Engineer: The target is a PaaI family thioesterase from Alphaproteobacteria.

Target sequence: MNNSSQSAPPKIDVGKFLPIAIRENLGGAALSVDGDVAMLRYMPGEHLLNPVGIVFGGHIAGMIDDAAALITWFAGGKRPFATAQLSVNFLRAVKPGEALIAAAQLVGAGNRQAFVEVKLTREADGKPVATGSLVQTFTGDIRGDRTGEA

Starting minibinder: MKVYHFTNDKKFFGLAIVNEETNDSTLFVYDREKGLVYFAKIKGKQLTEEEAKEMYKKVVEKQ

Predicted starting complex, target first:
Amino acid sequence: MNNSSQSAPPKIDVGKFLPIAIRENLGGAALSVDGDVAMLRYMPGEHLLNPVGIVFGGHIAGMIDDAAALITWFAGGKRPFATAQLSVNFLRAVKPGEALIAAAQLVGAGNRQAFVEVKLTREADGKPVATGSLVQTFTGDIRGDRTGEA
Amino acid sequence: MKVYHFTNDKKFFGLAIVNEETNDSTLFVYDREKGLVYFAKIKGKQLTEEEAKEMYKKVVEKQ
């Protein structure tokens, strides 16, 4: 069976470091990773809403953290890391069914840390929803050649 | 859906999204420091990568 005439974007898989289930629970999908920028789309479901029907700010922060992890993984050399600092500016409330575009930029990285900026915008009209600034700490050697194994 | 991502410029990057179900295309152009500086939704047209790239380049040139 050949369905190759239908083109879809490649699935971006971060493996076990950042499980796809977390992204899917946030309504998210990776769109592209190129150079120092990752783009993702989030469609928040009803389970993310606070009691007044607006997406809970903690989940917006989670989207920002998820987007940052994607660019840090691919542009940061696929080294394990943890978020050390997450700062979020909430600019606009998000209603159910409002798709969001995340632009995550790796603005700098060294042996110990990565610095990431994330911008969330509404897909429908391009208006800013939130911004995030992150510091992430690399927790180990990807290749394991400096673990002290003889 | 089809996605085209343009990152070859030091000041800007862009994203084009083509929705094959609605035949709408959307172009986002970001300034790396300022954020989103251009947004366009084009109804009834599936942009090719070349068309999206030319639109992106023209926006970058005008910034």
């Amino acid at each position: 069976m050949n369905n190759s005439s239908q083109s879809a974007p490649p699935k971006i898989d971060v493996g076990k470091f950042l499980p796809i289930a977390i992204r899917e629970n946030l309504g998210g999908a990776a769109l592209s990773v190129d150079g120092d920028v990752a783009m993702l789309r989030y469609m928040p479901g009803e389970h993310l809403l606070n009691p007044v029907g607006i997406v809970f700010g903690g989940h917006i922060a989670g989207m920002i953290d998820d987007a940052a992890a994607l660019i840090t993984w691919f542009a940061g050399g696929k080294r394990p890391f943890a978020t050390a600092q997450l700062s979020v500016n909430f600019l606009r409330a998000v209603k159910p069914g409002e798709a969001l575009i995340a632009a995550a930029q790796l603005v700098g990285a060294g042996n110990r840390q990565a610095f990431v900026e994330v911008k969330l915008t509404r897909e429908a009209d391009g208006k800013p929803v939130a911004t995030g600034s992150l510091v992430q700490t690399f927790t180990g050697d990807i290749r394991g050649d400096r673990t002290g194994e003889a | 859906m089809k996605v085209y991502h343009f990152t070859n410029d030091k000041k800007f990057f862009g994203l084009a999204i083509v929705n094959e179900e609605t035949n709408d295309s959307t172009l986002f152009v970001y300034d790396r420091e300022k954020g989103l500086v251009y947004f366009a939704k084009i109804k009834g047209k599936q942009l090719t990568e070349e068309e999206a790239k030319e639109m992106y380049k023209k926006v970058v040139e005008k910034q």

Analyst: Every structure and binding outcome here is computed, not measured.

Engineer: What does L15K do? Binder L15, on strand 2, rests against target M39.

Analyst: The mutant is predicted to bind far more weakly. It has no reliable placement on the target, probably because a charged lysine is costly to bury against a nonpolar methionine.

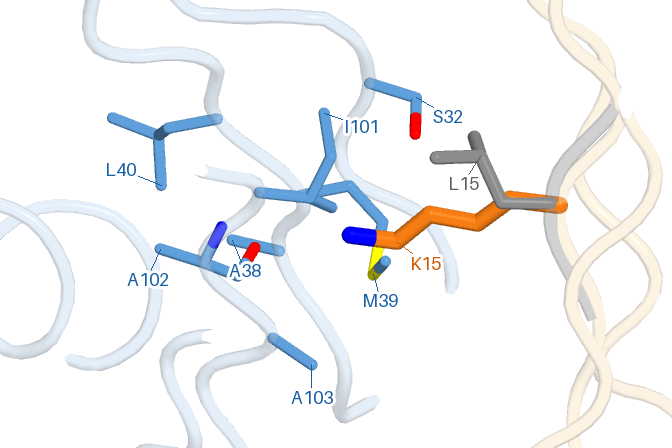
L15K is overlaid on the parent's pose near target M39 and I101, with the old side chain gray, the new one orange and target residues blue. Throughout, dashed lines are the polar contacts of just the one model drawn; some don't hold up in repeat predictions, and the text doesn't count them.

Engineer: And F28L, on strand 3, where the binder's ring lies against target I101 and E123?

Analyst: That gives a better predicted binder and becomes the parent sequence. Leucine only grazes target I101 and T121, while binder K41 gains contact with target A124. The smaller side chain may let the neighbouring strand settle closer.

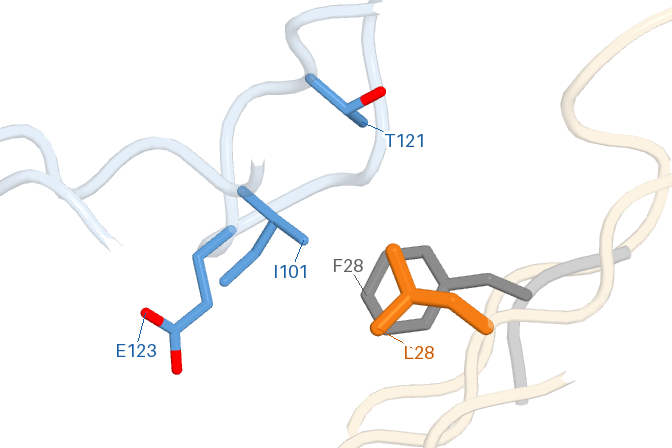
F28L is shown with target I101, T121 and E123.

Engineer: Binder V3, on strand 1, touches target L31. How does V3L fare?

Analyst: It is predicted to bind much more weakly. Leucine still meets L31, but binder M1 loses target R41, and binder H5 loses target V37 and M39. The longer side chain may displace the strand.

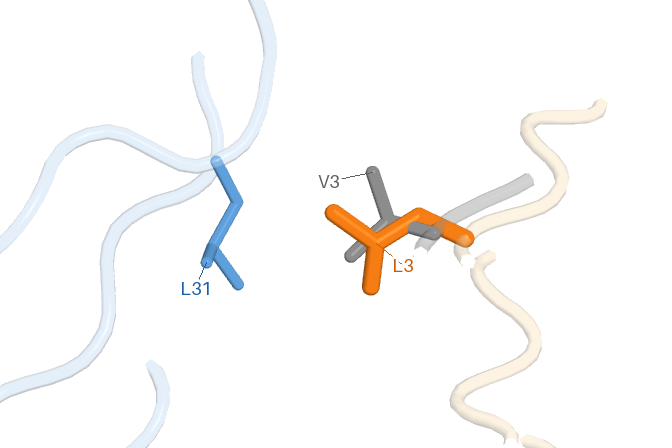
V3L is shown with target L31.

Engineer: What about F13Q? That binder ring, on strand 2, covers target V37, M39, A103 and Q105.

Analyst: This is a far poorer predicted binder. Glutamine keeps only V37, suggesting that a flexible polar chain cannot replace a broad ring on this mostly hydrophobic patch.

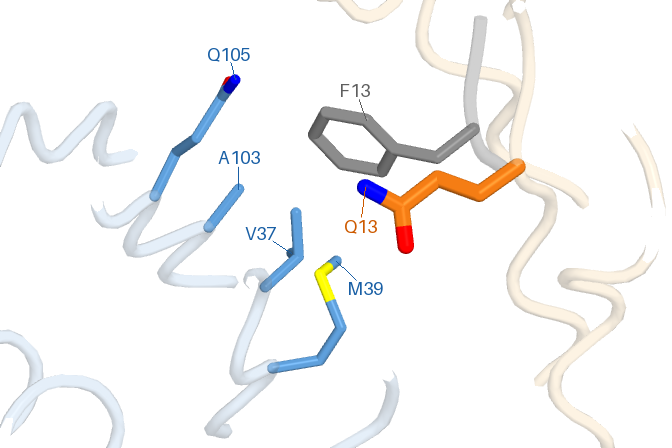
F13Q is shown with target V37, M39, A103 and Q105.

Engineer: Take Y4M+L28Y+K41W. Binder Y4 brushes target S7, L28 grazes target I101 and T121, and K41 meets target A124.

Analyst: The mutant is predicted to bind far more weakly, and its position is uncertain. Larger rings at 28 and 41 could crowd the interface, but the edits' effects cannot be separated.

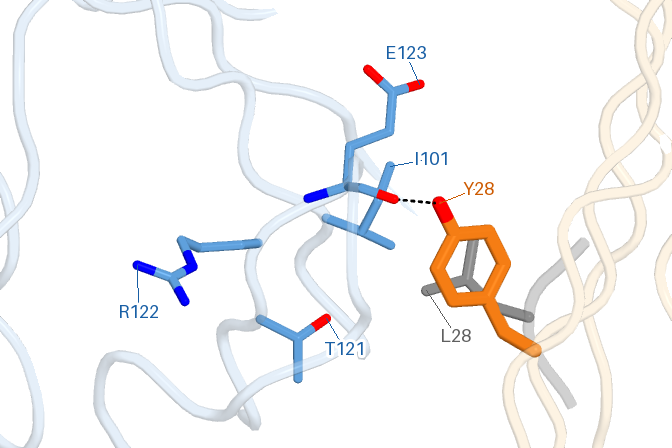
L28Y is shown with target I101, T121, R122 and E123.

Engineer: And F6Y+L28K+L36N? Binder F6 has no stable partner, L28 is beside target I101, and L36 touches target G126.

Analyst: It is a much poorer predicted binder, with no dependable docking. Putting polar groups in place of both leucines plausibly removes hydrophobic contact, though no single edit is isolated.

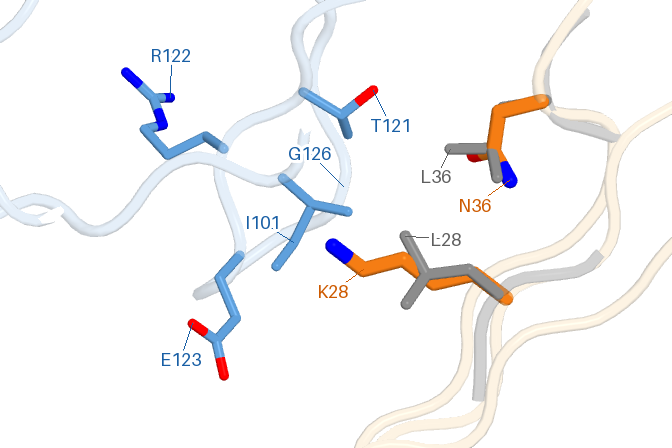
L28K and L36N are overlaid on the parent's pose near target I101, E123 and G126.

Engineer: What happens with V3P+H5V+F39K? Binder V3 touches target L31. H5 hydrogen-bonds to target S32 and contacts D34, V37 and M39, while F39 lies along the target's E123–G126 loop.

Analyst: This mutant is predicted to bind far more weakly and finds no clear orientation. Any of the edits could contribute: proline disrupts strands, valine's side chain cannot hydrogen-bond, and lysine lacks a flat face for the loop.

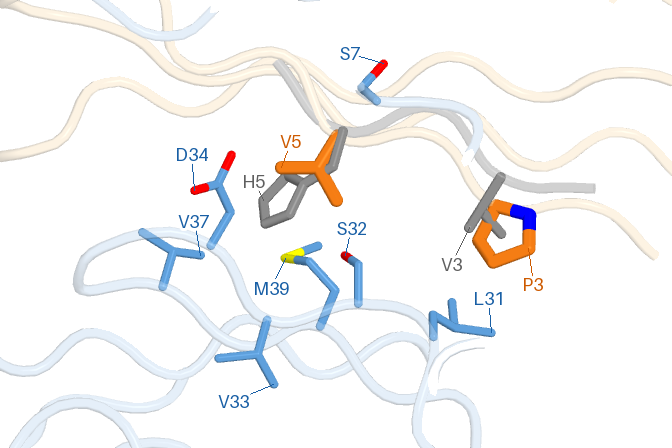
H5V and V3P are overlaid on the parent's pose near target L31, S32, D34 and V37.

Engineer: Consider Y4F+F39L+E49H. Binder Y4 and the helix residue E49 skim target S7 and Q6, respectively, and F39 covers that loop.

Analyst: The result is a poorer predicted binder. F4 and H49 make no lasting contact, and L39 reaches only target D125. Binder M1 and I17 also lose target R41 and I101. Reduced loop coverage is a plausible cause among several.

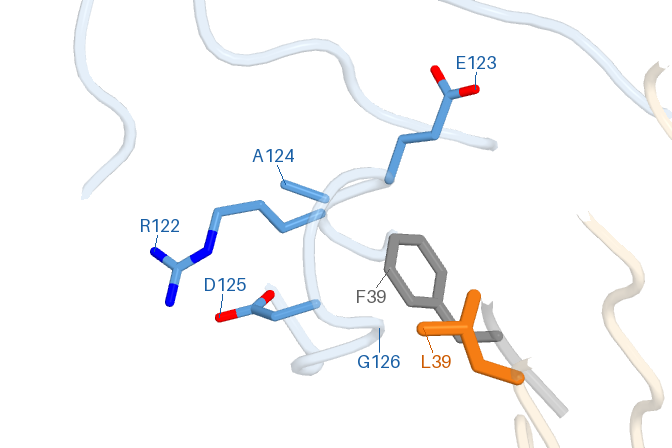
F39L is shown with target R122 through G126.

Engineer: How about R32Y? This binder loop arginine forms a salt bridge with target D36 and a backbone hydrogen bond to target Q105.

Analyst: It is predicted to bind more weakly. Tyrosine keeps the backbone bond and leans on target V37, while binder K10 takes over the salt bridge. However, binder H5 loses its hydrogen bond to target S32 and its contacts with V37 and M39, which may outweigh those gains.

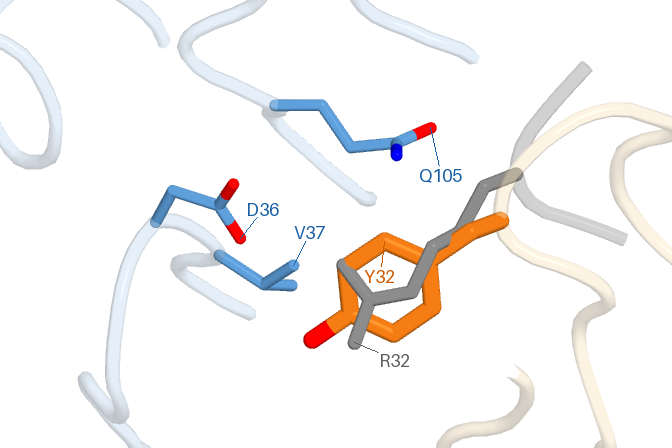
R32Y is shown with target D36, V37 and Q105.

Engineer: And I17V+L28H+E49Y? Binder I17 and L28 both sit by target I101, and E49 skims target Q6.

Analyst: That is a far poorer predicted binder, without a trustworthy pose. A shorter residue at 17 and a more polar one at 28 might leave I101 poorly covered, though E49Y could also matter.

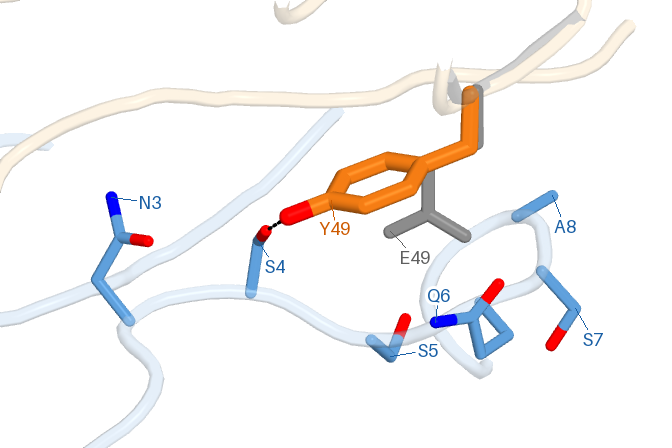
E49Y is shown with target N3 through A8.

Engineer: What does I17K do alone, where the binder's isoleucine meets target I101?

Analyst: The mutant is predicted to bind much more weakly, and no placement is convincing. As at binder position 15, a charge seems badly suited to a hydrophobic partner.

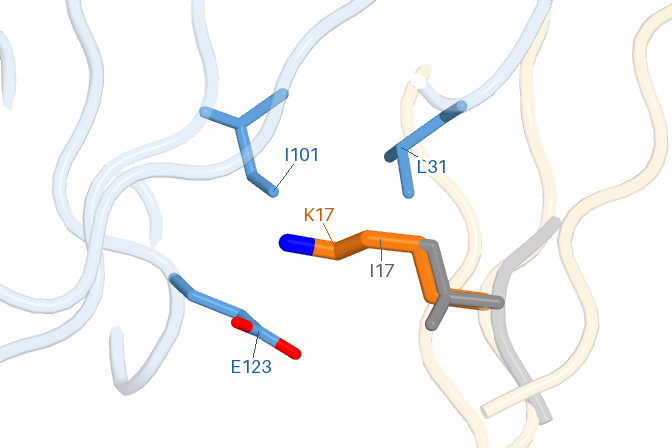
I17K is overlaid on the parent's pose near target L31, I101 and E123.

Engineer: Take H5Q+F39Y+K53E. Binder H5 hydrogen-bonds to target S32, F39 lines the E123–G126 loop, and K53, on the helix, has no regular partner.

Analyst: It is predicted to bind about as tightly, so the parent sequence stays. Q5 keeps the S32 bond and adds one to target V37's backbone. Y39 hydrogen-bonds to the backbone of target E123 and A124, and E53 stays uninvolved. Losses may offset these gains: binder F13 loses target Q105, R32 loses its backbone bond there, and K41 leaves target A124.

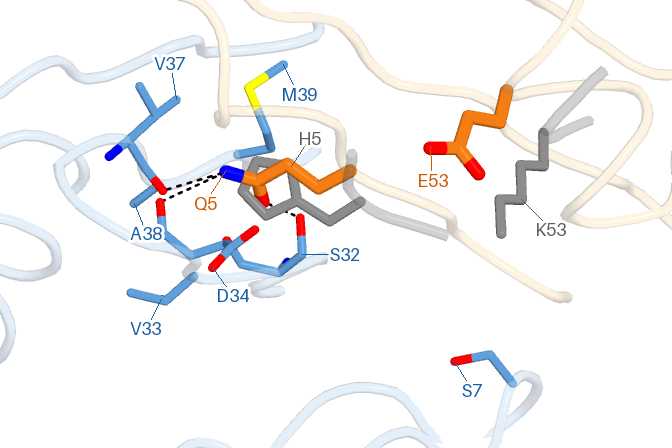
H5Q and K53E are shown with target residues including S32, D34, V37 and M39.

Engineer: What about M1I+F6W+R32Y? Binder M1 touches target R41, F6 has no steady partner, and R32 bonds to target D36 and Q105.

Analyst: This mutant is predicted to bind more tightly and becomes the parent sequence. I1 lightly touches target S7, A8, P9, L31 and R41, while W6 makes no steady contact. Y32 and the changes around binder K10 and H5 look as they do with R32Y alone. In addition, binder K2 gains target S7, and binder L15 gains target L31. Since R32Y alone is unfavorable, the benefit presumably needs M1I, F6W or both.

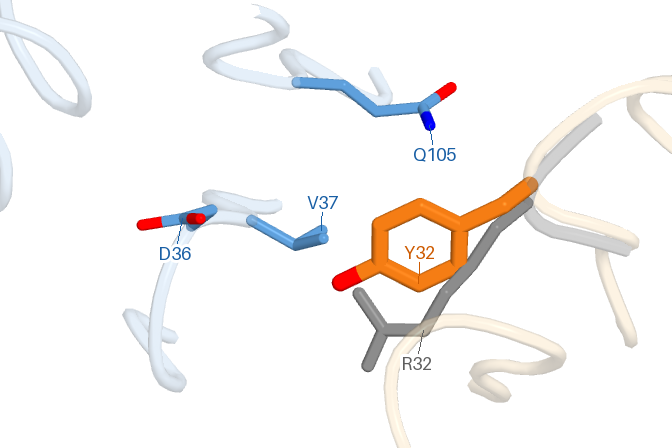
R32Y is shown with target D36, V37 and Q105.

Engineer: And F13Y, at the binder ring spanning target V37, M39, A103 and Q105?

Analyst: It is a poorer predicted binder. Tyrosine loses Q105 but keeps the rest. With glutamine also unfavorable here, the site seems to prefer a wholly nonpolar ring.

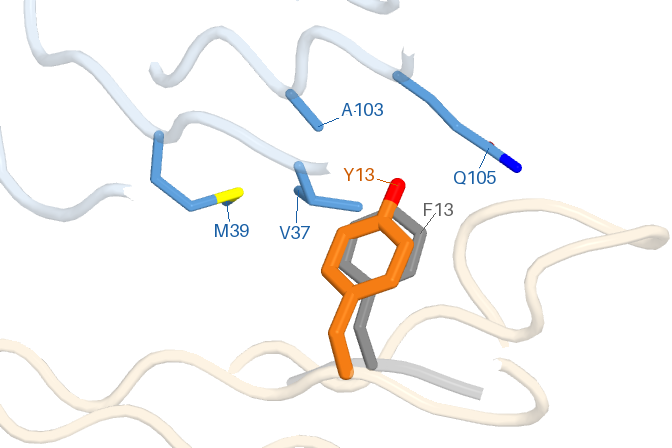
F13Y is shown with target V37, M39, A103 and Q105.

Engineer: How does I1V fare? Binder I1 brushes target S7 through P9, L31 and R41.

Analyst: The mutant is predicted to bind far more weakly. Valine grazes only S7 and R41. Its shorter reach may matter, but such light contacts hardly explain so large an effect.

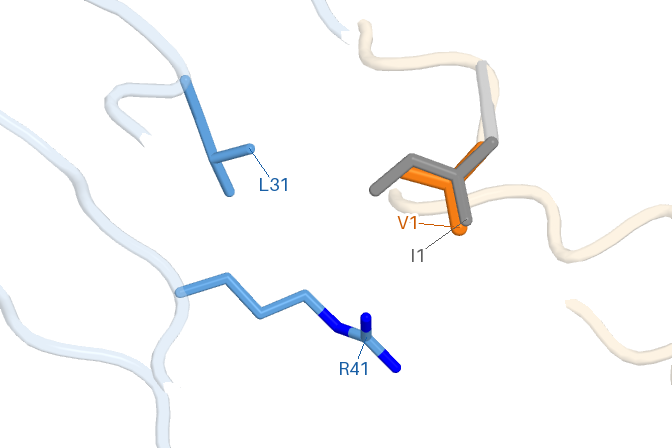
I1V is shown with target L31 and R41.

Engineer: Consider K10R+I17Y+Y32F. Binder K10 pairs with target D36, I17 meets target I101, and Y32 touches target V37 and bonds to Q105 through the backbone.

Analyst: That makes a much poorer predicted binder, with an unresolved pose. K10R and Y32F are chemically conservative, so extra bulk at 17 is a suspect, though an unproven one.

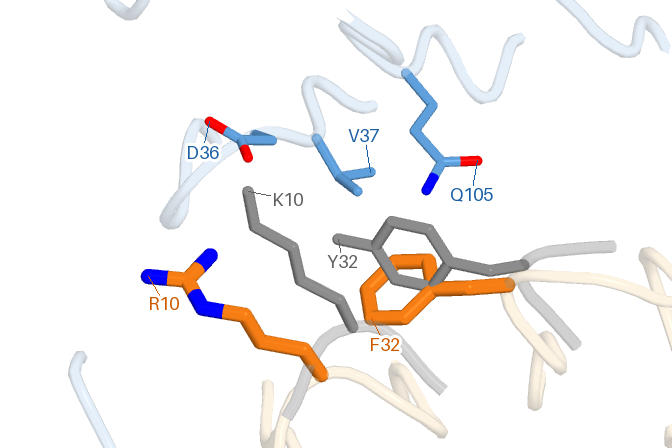
Y32F and K10R are shown with target D36, V37 and Q105.

Engineer: And H5Q+F13Q+Y30L? Binder H5 now touches target S32 and hydrogen-bonds to D34, while F13 and Y30 share target M39 and A103.

Analyst: It is predicted to bind far more weakly and cannot be placed reliably. Removing both rings probably uncovers the hydrophobic patch. F13Q is damaging by itself in an earlier parent, so the other edits' roles are unclear.

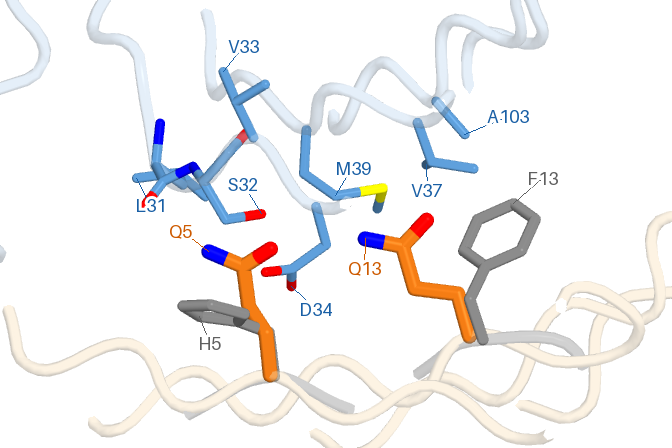
H5Q and F13Q are overlaid on the parent's pose near target S32, D34, M39 and A103.

Engineer: What of N19S+F39L+K41E? Binder N19 grazes target R41, F39 covers the E123–G126 loop, and K41 touches target A124.

Analyst: This is a far poorer predicted binder, and its docking is uncertain. Losing the ring and adding a negative charge near target E123 and D125 could both hurt, but neither is tested alone.

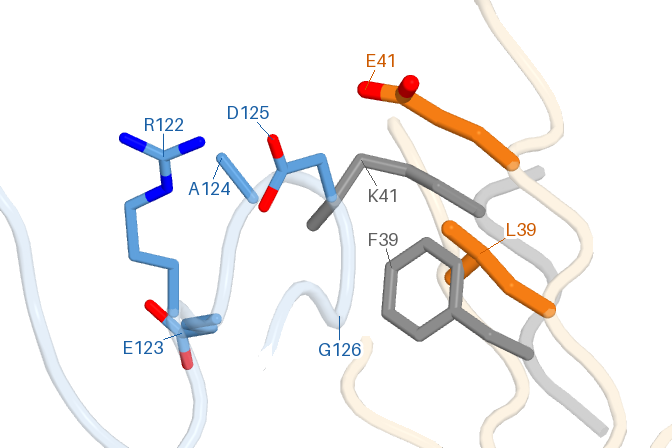
F39L and K41E are shown with target R122 through G126.

Engineer: And F13L+L28F+F39L? Binder F13 covers the patch around target M39, L28 rests against target I101, and F39 lines the loop.

Analyst: The mutant is predicted to bind much more weakly, with no credible pose. All these residues remain hydrophobic, which suggests that size and shape matter too.

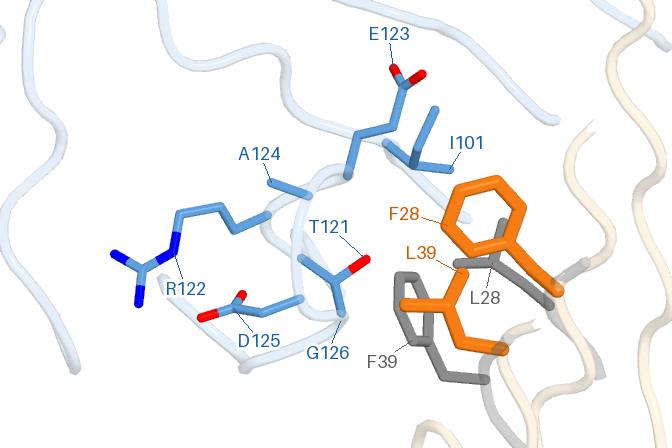
F39L and L28F are shown with target I101 and T121 through G126.

Engineer: Which design is best overall?

Analyst: The one carrying M1I+F6W+F28L+R32Y. It is a far better predicted binder than the start, and its interface is modelled with confidence.

Final sequence: IKVYHWTNDKKFFGLAIVNEETNDSTLLVYDYEKGLVYFAKIKGKQLTEEEAKEMYKKVVEKQ

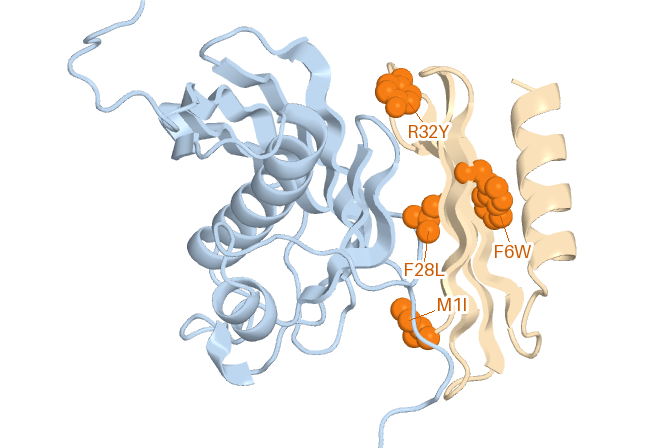
The final complex shows the target in pale blue and the binder in pale orange, with side chains that differ from the start as orange spheres.

Engineer: What does this target want from a binder?

Analyst: The predictions favor close-fitting nonpolar cover for the target's strands at L31, V37, M39, I101 and A103. On the binder, that means phenylalanine at 13 alongside Y30, and aliphatic residues at 15 and 17. They also favor leucine over phenylalanine at 28, valine over leucine at 3, and isoleucine over valine at 1.

Around that core, the predictions favor an aromatic ring at binder 39 along the target's E123–G126 loop, although that evidence comes from combined edits. The best design also places a hydrogen-bonding side chain at 5 near target S32 and D34, and a positive charge by target D36. Avoid lysine at binder 15 or 17 and polar groups at 13, and do not assume that one hydrophobic residue can stand in for another.